Client: The target is an ABM domain-containing protein from Lactobacillaceae.

Target sequence: MLNQISYTSGSKGVLEPFLAKYPSRHLVMTMDAADQTRCTLFDLSGEKPIFSNPISFTTLQQNGLLTNFGPFIHLESYHLDADPEKVLLKHARQLLVDLTDQPGFNGGMLLRNQDRTGAIVMLTTWDNAGALSNWTESVPARVLKEFQAPGPQNTFYHQDYFVF

Starting minibinder: DDEVLDAARAYAREEGLDPDDASVTIHNFSDYDWDVVIKLSFPGYALFVRRSKDDPDDIRPFALFRR

This is the structural model for those sequences.
């Protein structure tokens, strides 16, 4: 299990030099699905960030080998109060275990953001966007929906990425 | 969708890439302005082509990544 991961976002031209500069790092270049001008570079080495302005995470649970990092990445971020967070974590831990048998699933991580929010992040990788959609519409995944509703104390967002 | 794939293959040829050398990934979406994204993966390159959800005739390349 990797102890930590990080990423940074920016233009392709700004991020590409990292690939040549850090050949010993497990770096994964991606393009944001919602905005083609924005790339996101993931560092999956389990080491301290090499980025100037990283988004950094502590790993709570991992399923699968990161060598199986698929062509499509889905990120969900949950900023919740402590009590609903405990309930979310219980569901998310079990869902991550159950994902082993989900068609098109390649690997996943349950993460805690190291920023002030301490948001819970579920990062999953897939054969394609259709495989992700099949899971998010499945009965088991429905338990997450109550934590995705907007509220004064809740911030939920998701992002998707095409791996280069 | 065959139309998007045909367009992707044509764009690959314009870039001097043989589309028969590519592996193909097809992404179907419901959450964005696109309904289909096709990645053609070549040795050293990846070409991305998409179709707009709002205009099915709007099929465009949107990234060519050199590895």
């Amino acid at each position: 299990m990797l102890n930590q991961i990080s990423y940074t976002s920016g233009s392709k031209g700004v991020l590409e030099p990292f690939l040549a500069k850090y050949p010993s790092r497990h770096l994964v270049m991606t393009m944001d699905a919602a905005d083609q001008t924005r790339c996101t570079l993931f560092d999956l080495s389990g080491e301290k960030p090499i980025f100037s302005n990283p988004i950094s995470f502590t790993t709570l649970q991992q399923n699968g080998l990161l060598t199986n990092f698929g062509p499509f990445i889905h990120l969900e971020s949950y900023h919740l109060d402590a009590d609903p967070e405990k309930v979310l974590l219980k569901h998310a831990r079990q869902l991550l275990v159950d994902l082993t048998d989900q068609p098109g699933f390649n690997g996943g991580m349950l993460l805690r953001n190291q920023d002030r929010t301490g948001a819970i992040v579920m990062l999953t990788t897939w054969d394609n966007a259709g495989a992700l959609s099949n899971w998010t519409e499945s009965v088991p995944a429905r338990v997450l929906k109550e934590f995705q509703a907007p509220g004064p104390q809740n911030t939920f967002y998701h992002q998707d990425y095409f791996v280069f | 969708d065959d139309e998007v794939l045909d367009a992707a293959r044509a764009y690959a040829r314009e870039e001097g890439l043989d589309p028969d050398d590519a592996s193909v990934t097809i992404h179907n979406f419901s959450d964005y302005d696109w309904d289909v994204v096709i990645k053609l993966s070549f040795p050293g390159y990846a070409l991305f082509v998409r179709r707009s959800k709002d205009d099915p005739d709007d099929i465009r390349p949107f990234a060519l990544f050199r590895r």

Consultant: All structures and outcomes here are computed rather than measured, so real binding may differ.

Client: The first trial is K39Y, in the binder's second strand. What happens?

Consultant: The modelled interface improves. K39 hydrogen-bonds to the backbone of target V163, whereas tyrosine packs against target F164. Binder A46 also gains contact with F164, and binder F65 trades target E16 for M31. Burying this aromatic end of the target is probably worth more than the lysine's bond. This design becomes the parent, the best so far, on which the next mutation is made.

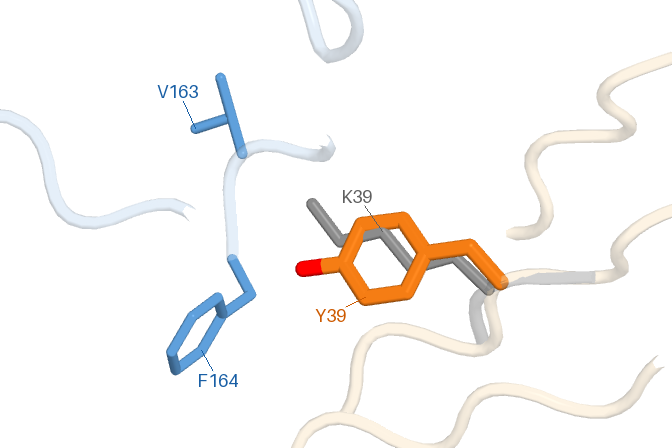
K39Y beside target V163 and F164, with the old side chain in gray, the new one in orange and target residues in blue. Here and below, any dashes link polar atoms that lie close in one sampled model; the description keeps to bonds found in a majority of the models.

Client: What about Y32F, in the loop after the first strand?

Consultant: It is predicted to impair binding. Y32 rests against target A33 and A34 and hydrogen-bonds to D160, while phenylalanine only grazes A33 and D160. Since the two differ by just a hydroxyl, that group likely anchors the ring. Y32 stays.

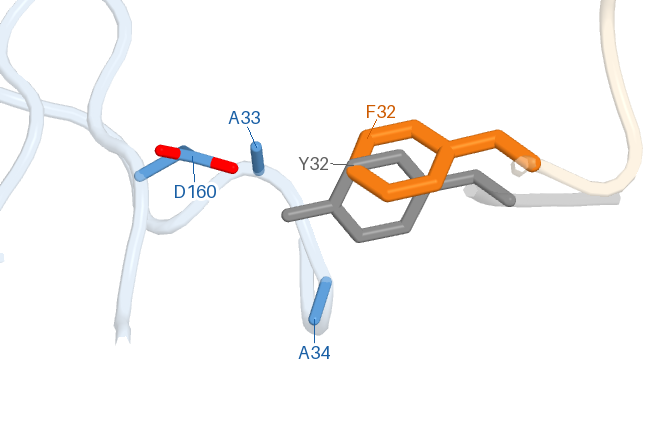
Y32F with target A33, A34 and D160.

Client: And A46V, in the third strand?

Consultant: The modelled interface deteriorates sharply, and the binder has no reliable placement. A46 lies against target F164, as does binder Y39. A branched side chain may be too bulky there, so the parent keeps alanine.

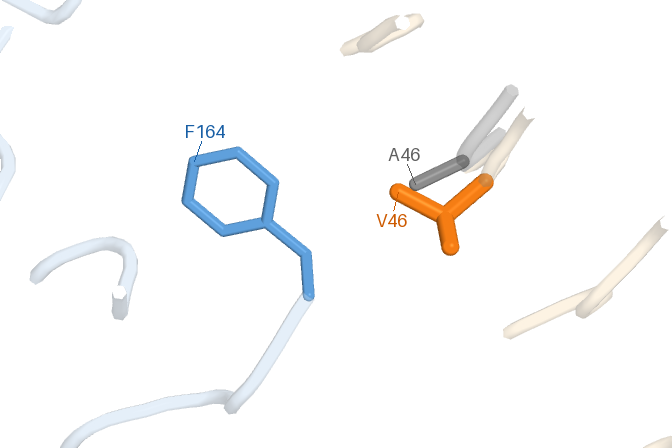
A46V with target F164.

Client: How does F48V fare, on the same strand?

Consultant: It is predicted to impair binding severely, leaving the docking uncertain. F48 spans target M31, F162 and F164. Valine is also hydrophobic, but presumably too short to bridge that patch. The mutation is dropped.

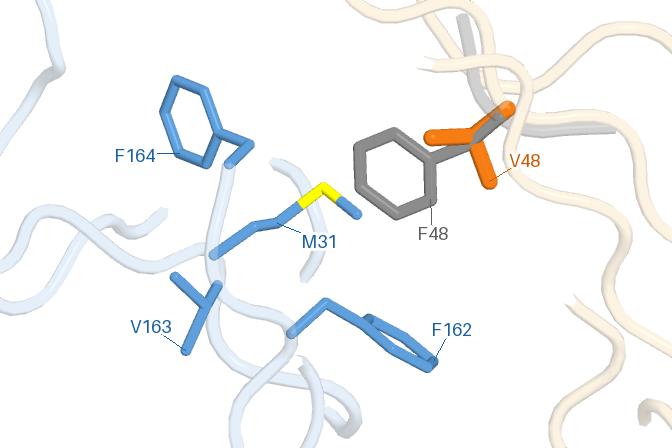
F48V, overlaid on the parent's pose, with target M31, F162, V163 and F164.

Client: What does H27W do in the first strand?

Consultant: The modelled interface deteriorates greatly, with no dependable pose. H27 nestles among target F72, N128, A129 and F162 and hydrogen-bonds to the A129 backbone. Tryptophan may be unable to fit there while making that bond. H27 stays.

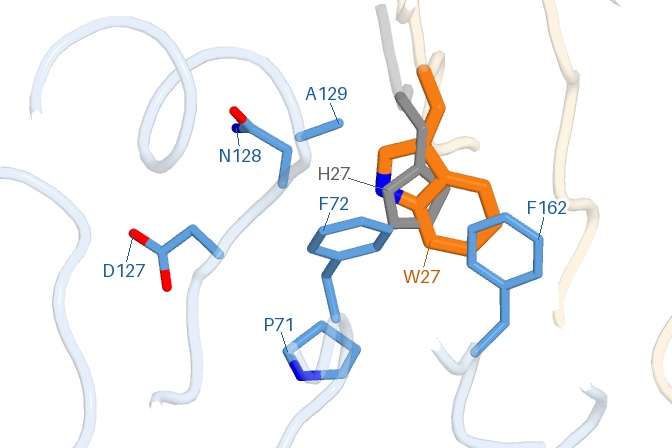
H27W with target P71, F72, D127, N128, A129 and F162.

Client: And H27L?

Consultant: This too is predicted to impair binding heavily, and the pose is unresolved. Leucine is near histidine in size but has no polar group to offer the target's A129 backbone, which suggests that filling the space is not enough. The parent is unchanged.

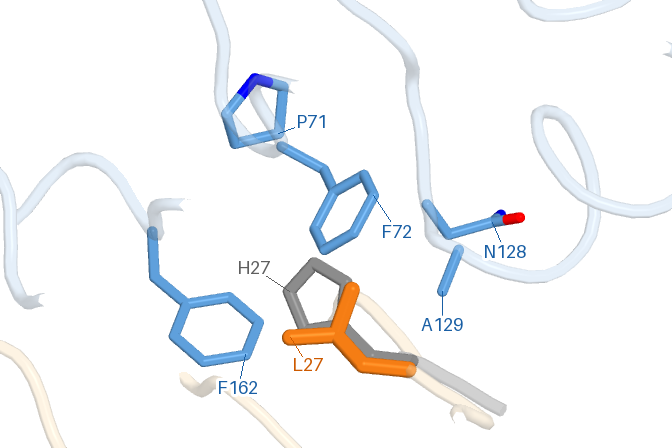
H27L with target P71, F72, N128, A129 and F162.

Client: What comes of A63I, in the fourth strand?

Consultant: The modelled interface deteriorates. Alanine and isoleucine both touch target M31, so the added bulk finds no new partner. The contacts don't explain the loss, and A63 stays.

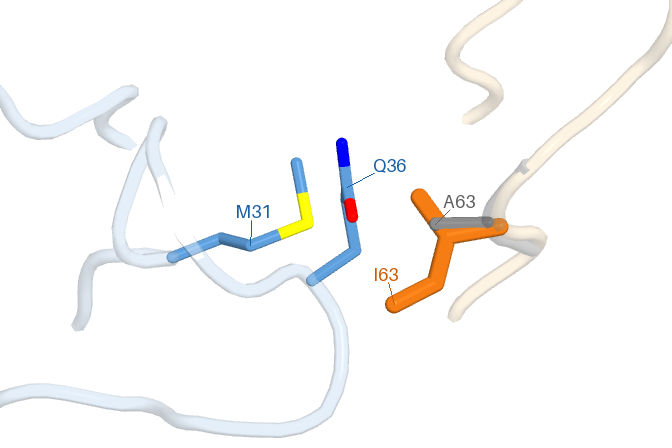
A63I with target M31 and Q36.

Client: How about W34P, in the loop before the second strand?

Consultant: Binding is predicted to be strongly impaired, and no trustworthy pose emerges. W34 lies against target A33. Proline removes that broad ring and constrains the backbone, either of which could unsettle the loop. It is not kept.

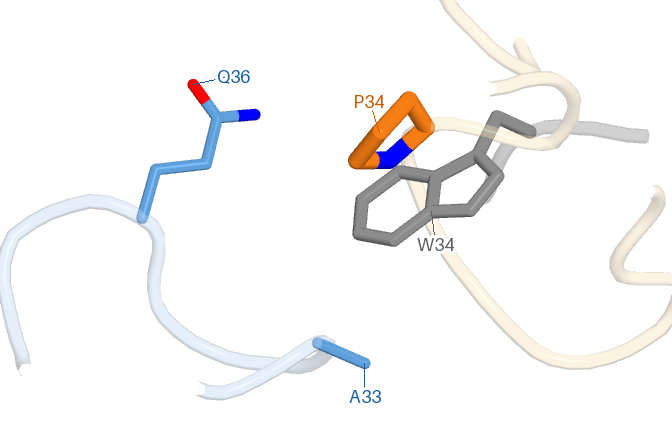
W34P with target A33 and Q36.

Client: What is the outcome of H27Y?

Consultant: The modelled interface deteriorates badly, again without a settled pose. Tyrosine is aromatic and can donate a hydrogen bond, but from farther out. Taken with tryptophan and leucine, this suggests the site by target F72 and A129 needs both histidine's compact shape and its well-placed nitrogen. H27 remains.

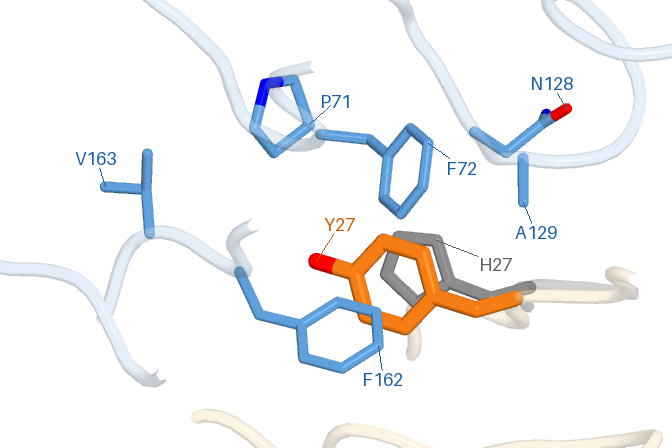
H27Y with target P71, F72, N128, A129, F162 and V163.

Client: And S30N, in the loop just after the first strand?

Consultant: It is predicted to improve binding. Neither serine nor asparagine makes lasting contact with the target, but the neighbours shift. Binder F29 leaves target F162 and gains L132 and S133, binder D31 hydrogen-bonds to target H158, and binder W34 loses its packing on target A33. Asparagine, common in tight turns, may favor a loop shape that presents these residues better. The parent now carries K39Y+S30N.

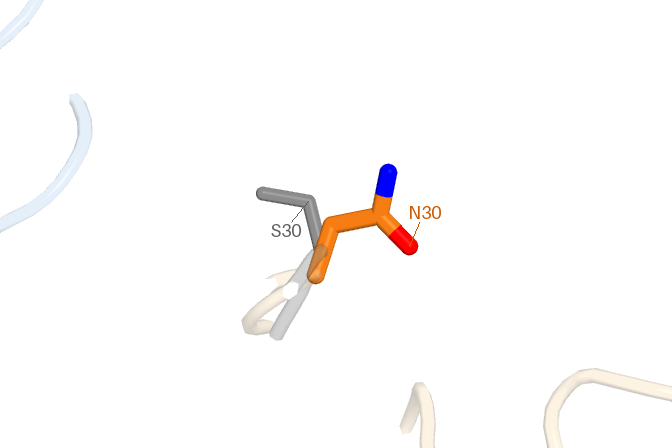
S30N, with no target residue near enough to be drawn.

Client: What does F62L do in the fourth strand?

Consultant: The modelled interface is essentially unchanged. Leucine covers target M31 and Q36 as phenylalanine does, although binder A63 loses touch with M31. An aromatic ring seems dispensable here, but with no gain the parent keeps F62.

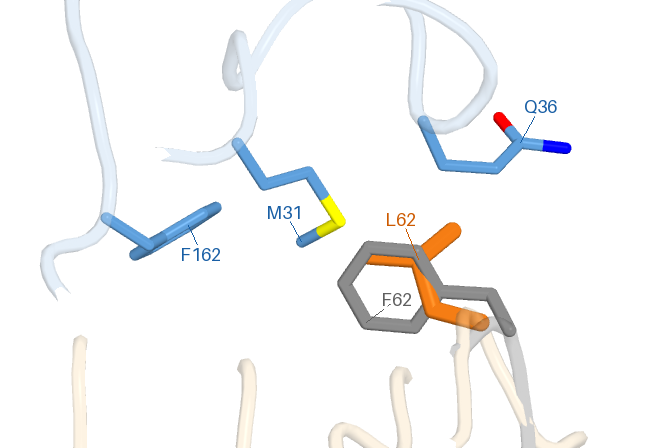
F62L with target M31, Q36 and F162.

Client: How does V24K turn out, in the first strand?

Consultant: The modelled interface deteriorates drastically, and the binder's placement becomes uncertain. V24 has no consistent target contact, so the contacts offer no explanation. Valine suits strands and may support the binder's own fold, which a long, charged lysine could disturb. V24 stays.

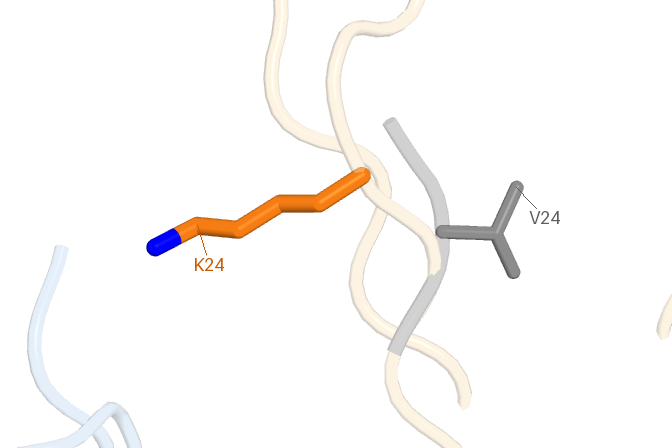
V24K, overlaid on the parent's pose, with no target residue near enough to be drawn.

Client: What about W34E?

Consultant: It is predicted to impair binding greatly. In the current parent, W34 packs against target F162, while glutamate finds no stable partner. Binder F29 also loses target L132 and S133, and binder D31 loses its bond to target H158. Together with the proline result, this suggests the large ring both covers the target and braces the loop. W34 is retained.

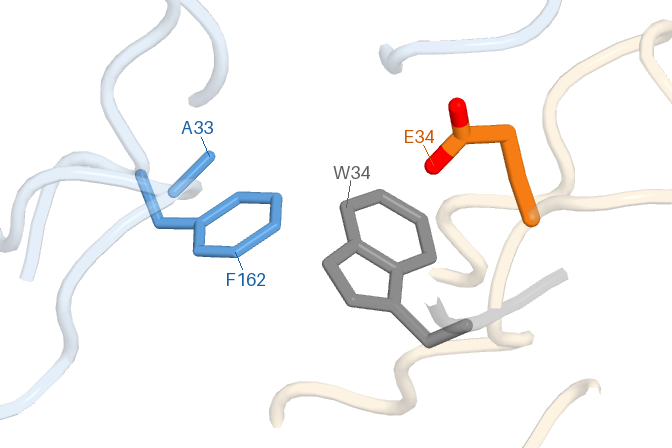
W34E with target A33 and F162.

Client: And F65Y, in the fourth strand?

Consultant: The modelled interface deteriorates. Tyrosine keeps phenylalanine's contacts with target K12, M31 and F164 and adds a hydrogen bond to the backbone of target Q36, but binder D31 loses its bond to target H158. Accommodating the hydroxyl may shift the binder, so a new bond need not be a net gain. F65 stays.

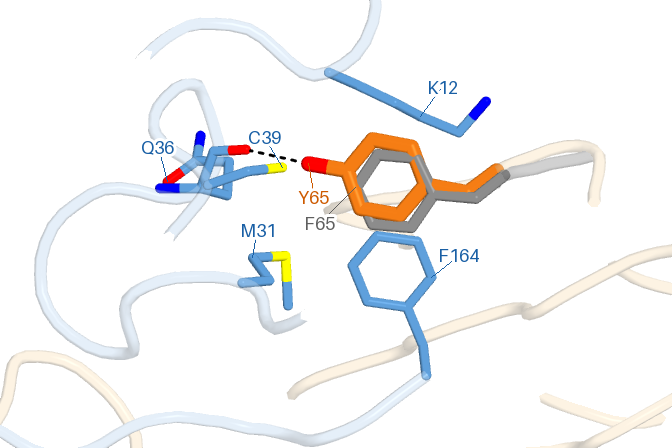
F65Y with target K12, M31, Q36, C39 and F164.

Client: What happens with F29W, in the first strand?

Consultant: The modelled interface improves. F29 touches target F72, A129, L132, S133 and D160. Tryptophan gives up A129, keeps the rest and reaches H158. Its broader ring probably fills the space between the target's helix and strands more completely. The parent becomes K39Y+S30N+F29W.

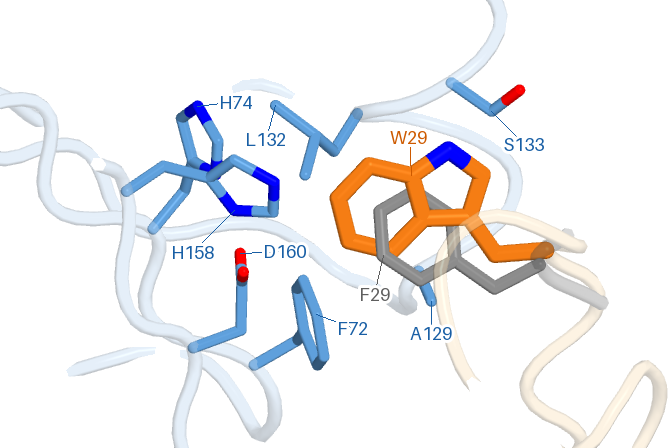
F29W with target F72, H74, A129, L132, S133, H158 and D160.

Client: What does Y39K do on this parent?

Consultant: Restoring lysine is predicted to impair binding severely. The bond to the target's V163 backbone returns, binder R50 and L64 hydrogen-bond to target Q36 and K12 respectively, and binder F65 regains target E16. However, binder positions 39 and 46 both lose target F164, F65 loses target M31, and binder H27 loses target P71. As in the first trial, hydrophobic packing here appears to outweigh the polar contacts. Y39 stays.

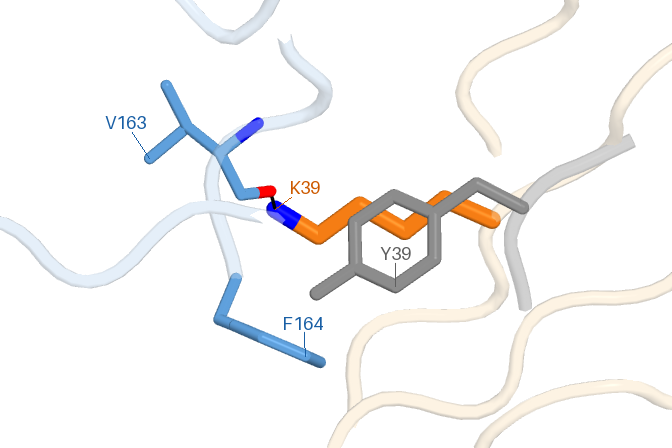
Y39K with target V163 and F164.

Client: Which design is best overall?

Consultant: The one with K39Y+S30N+F29W. Its modelled interface is greatly improved over the start, and its pose is predicted with confidence.

Final sequence: DDEVLDAARAYAREEGLDPDDASVTIHNWNDYDWDVVIYLSFPGYALFVRRSKDDPDDIRPFALFRR

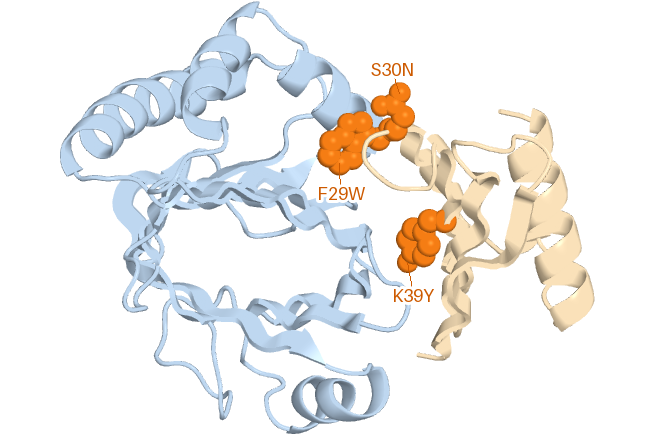
The final complex, with the target in pale blue, the binder in pale orange and the side chains that differ from the start as orange spheres.

Client: So what does this target want from a binder?

Consultant: The predictions favor hydrophobic cover over target M31, F162 and F164. On the binder, that means aromatic side chains at Y39, F48 and F65, with small alanines at 46 and 63. Position 62 accepts either phenylalanine or leucine.

Around target F72, A129, L132 and H158, they favor binder H27 for its fit and its bond to the target backbone, and a broad ring such as tryptophan at 29. The adjoining binder loop does best with N30, apparently for shape, D31 bonding to target H158, the Y32 hydroxyl reaching target D160, and W34 against target A33 and F162.

They argue against replacing binder H27 or W34, shrinking F48, enlarging A46 or A63, or putting lysine at 24, even though that position makes no steady target contact. They also discourage adding hydrogen bonds at the expense of other contacts, as K39 and Y65 do.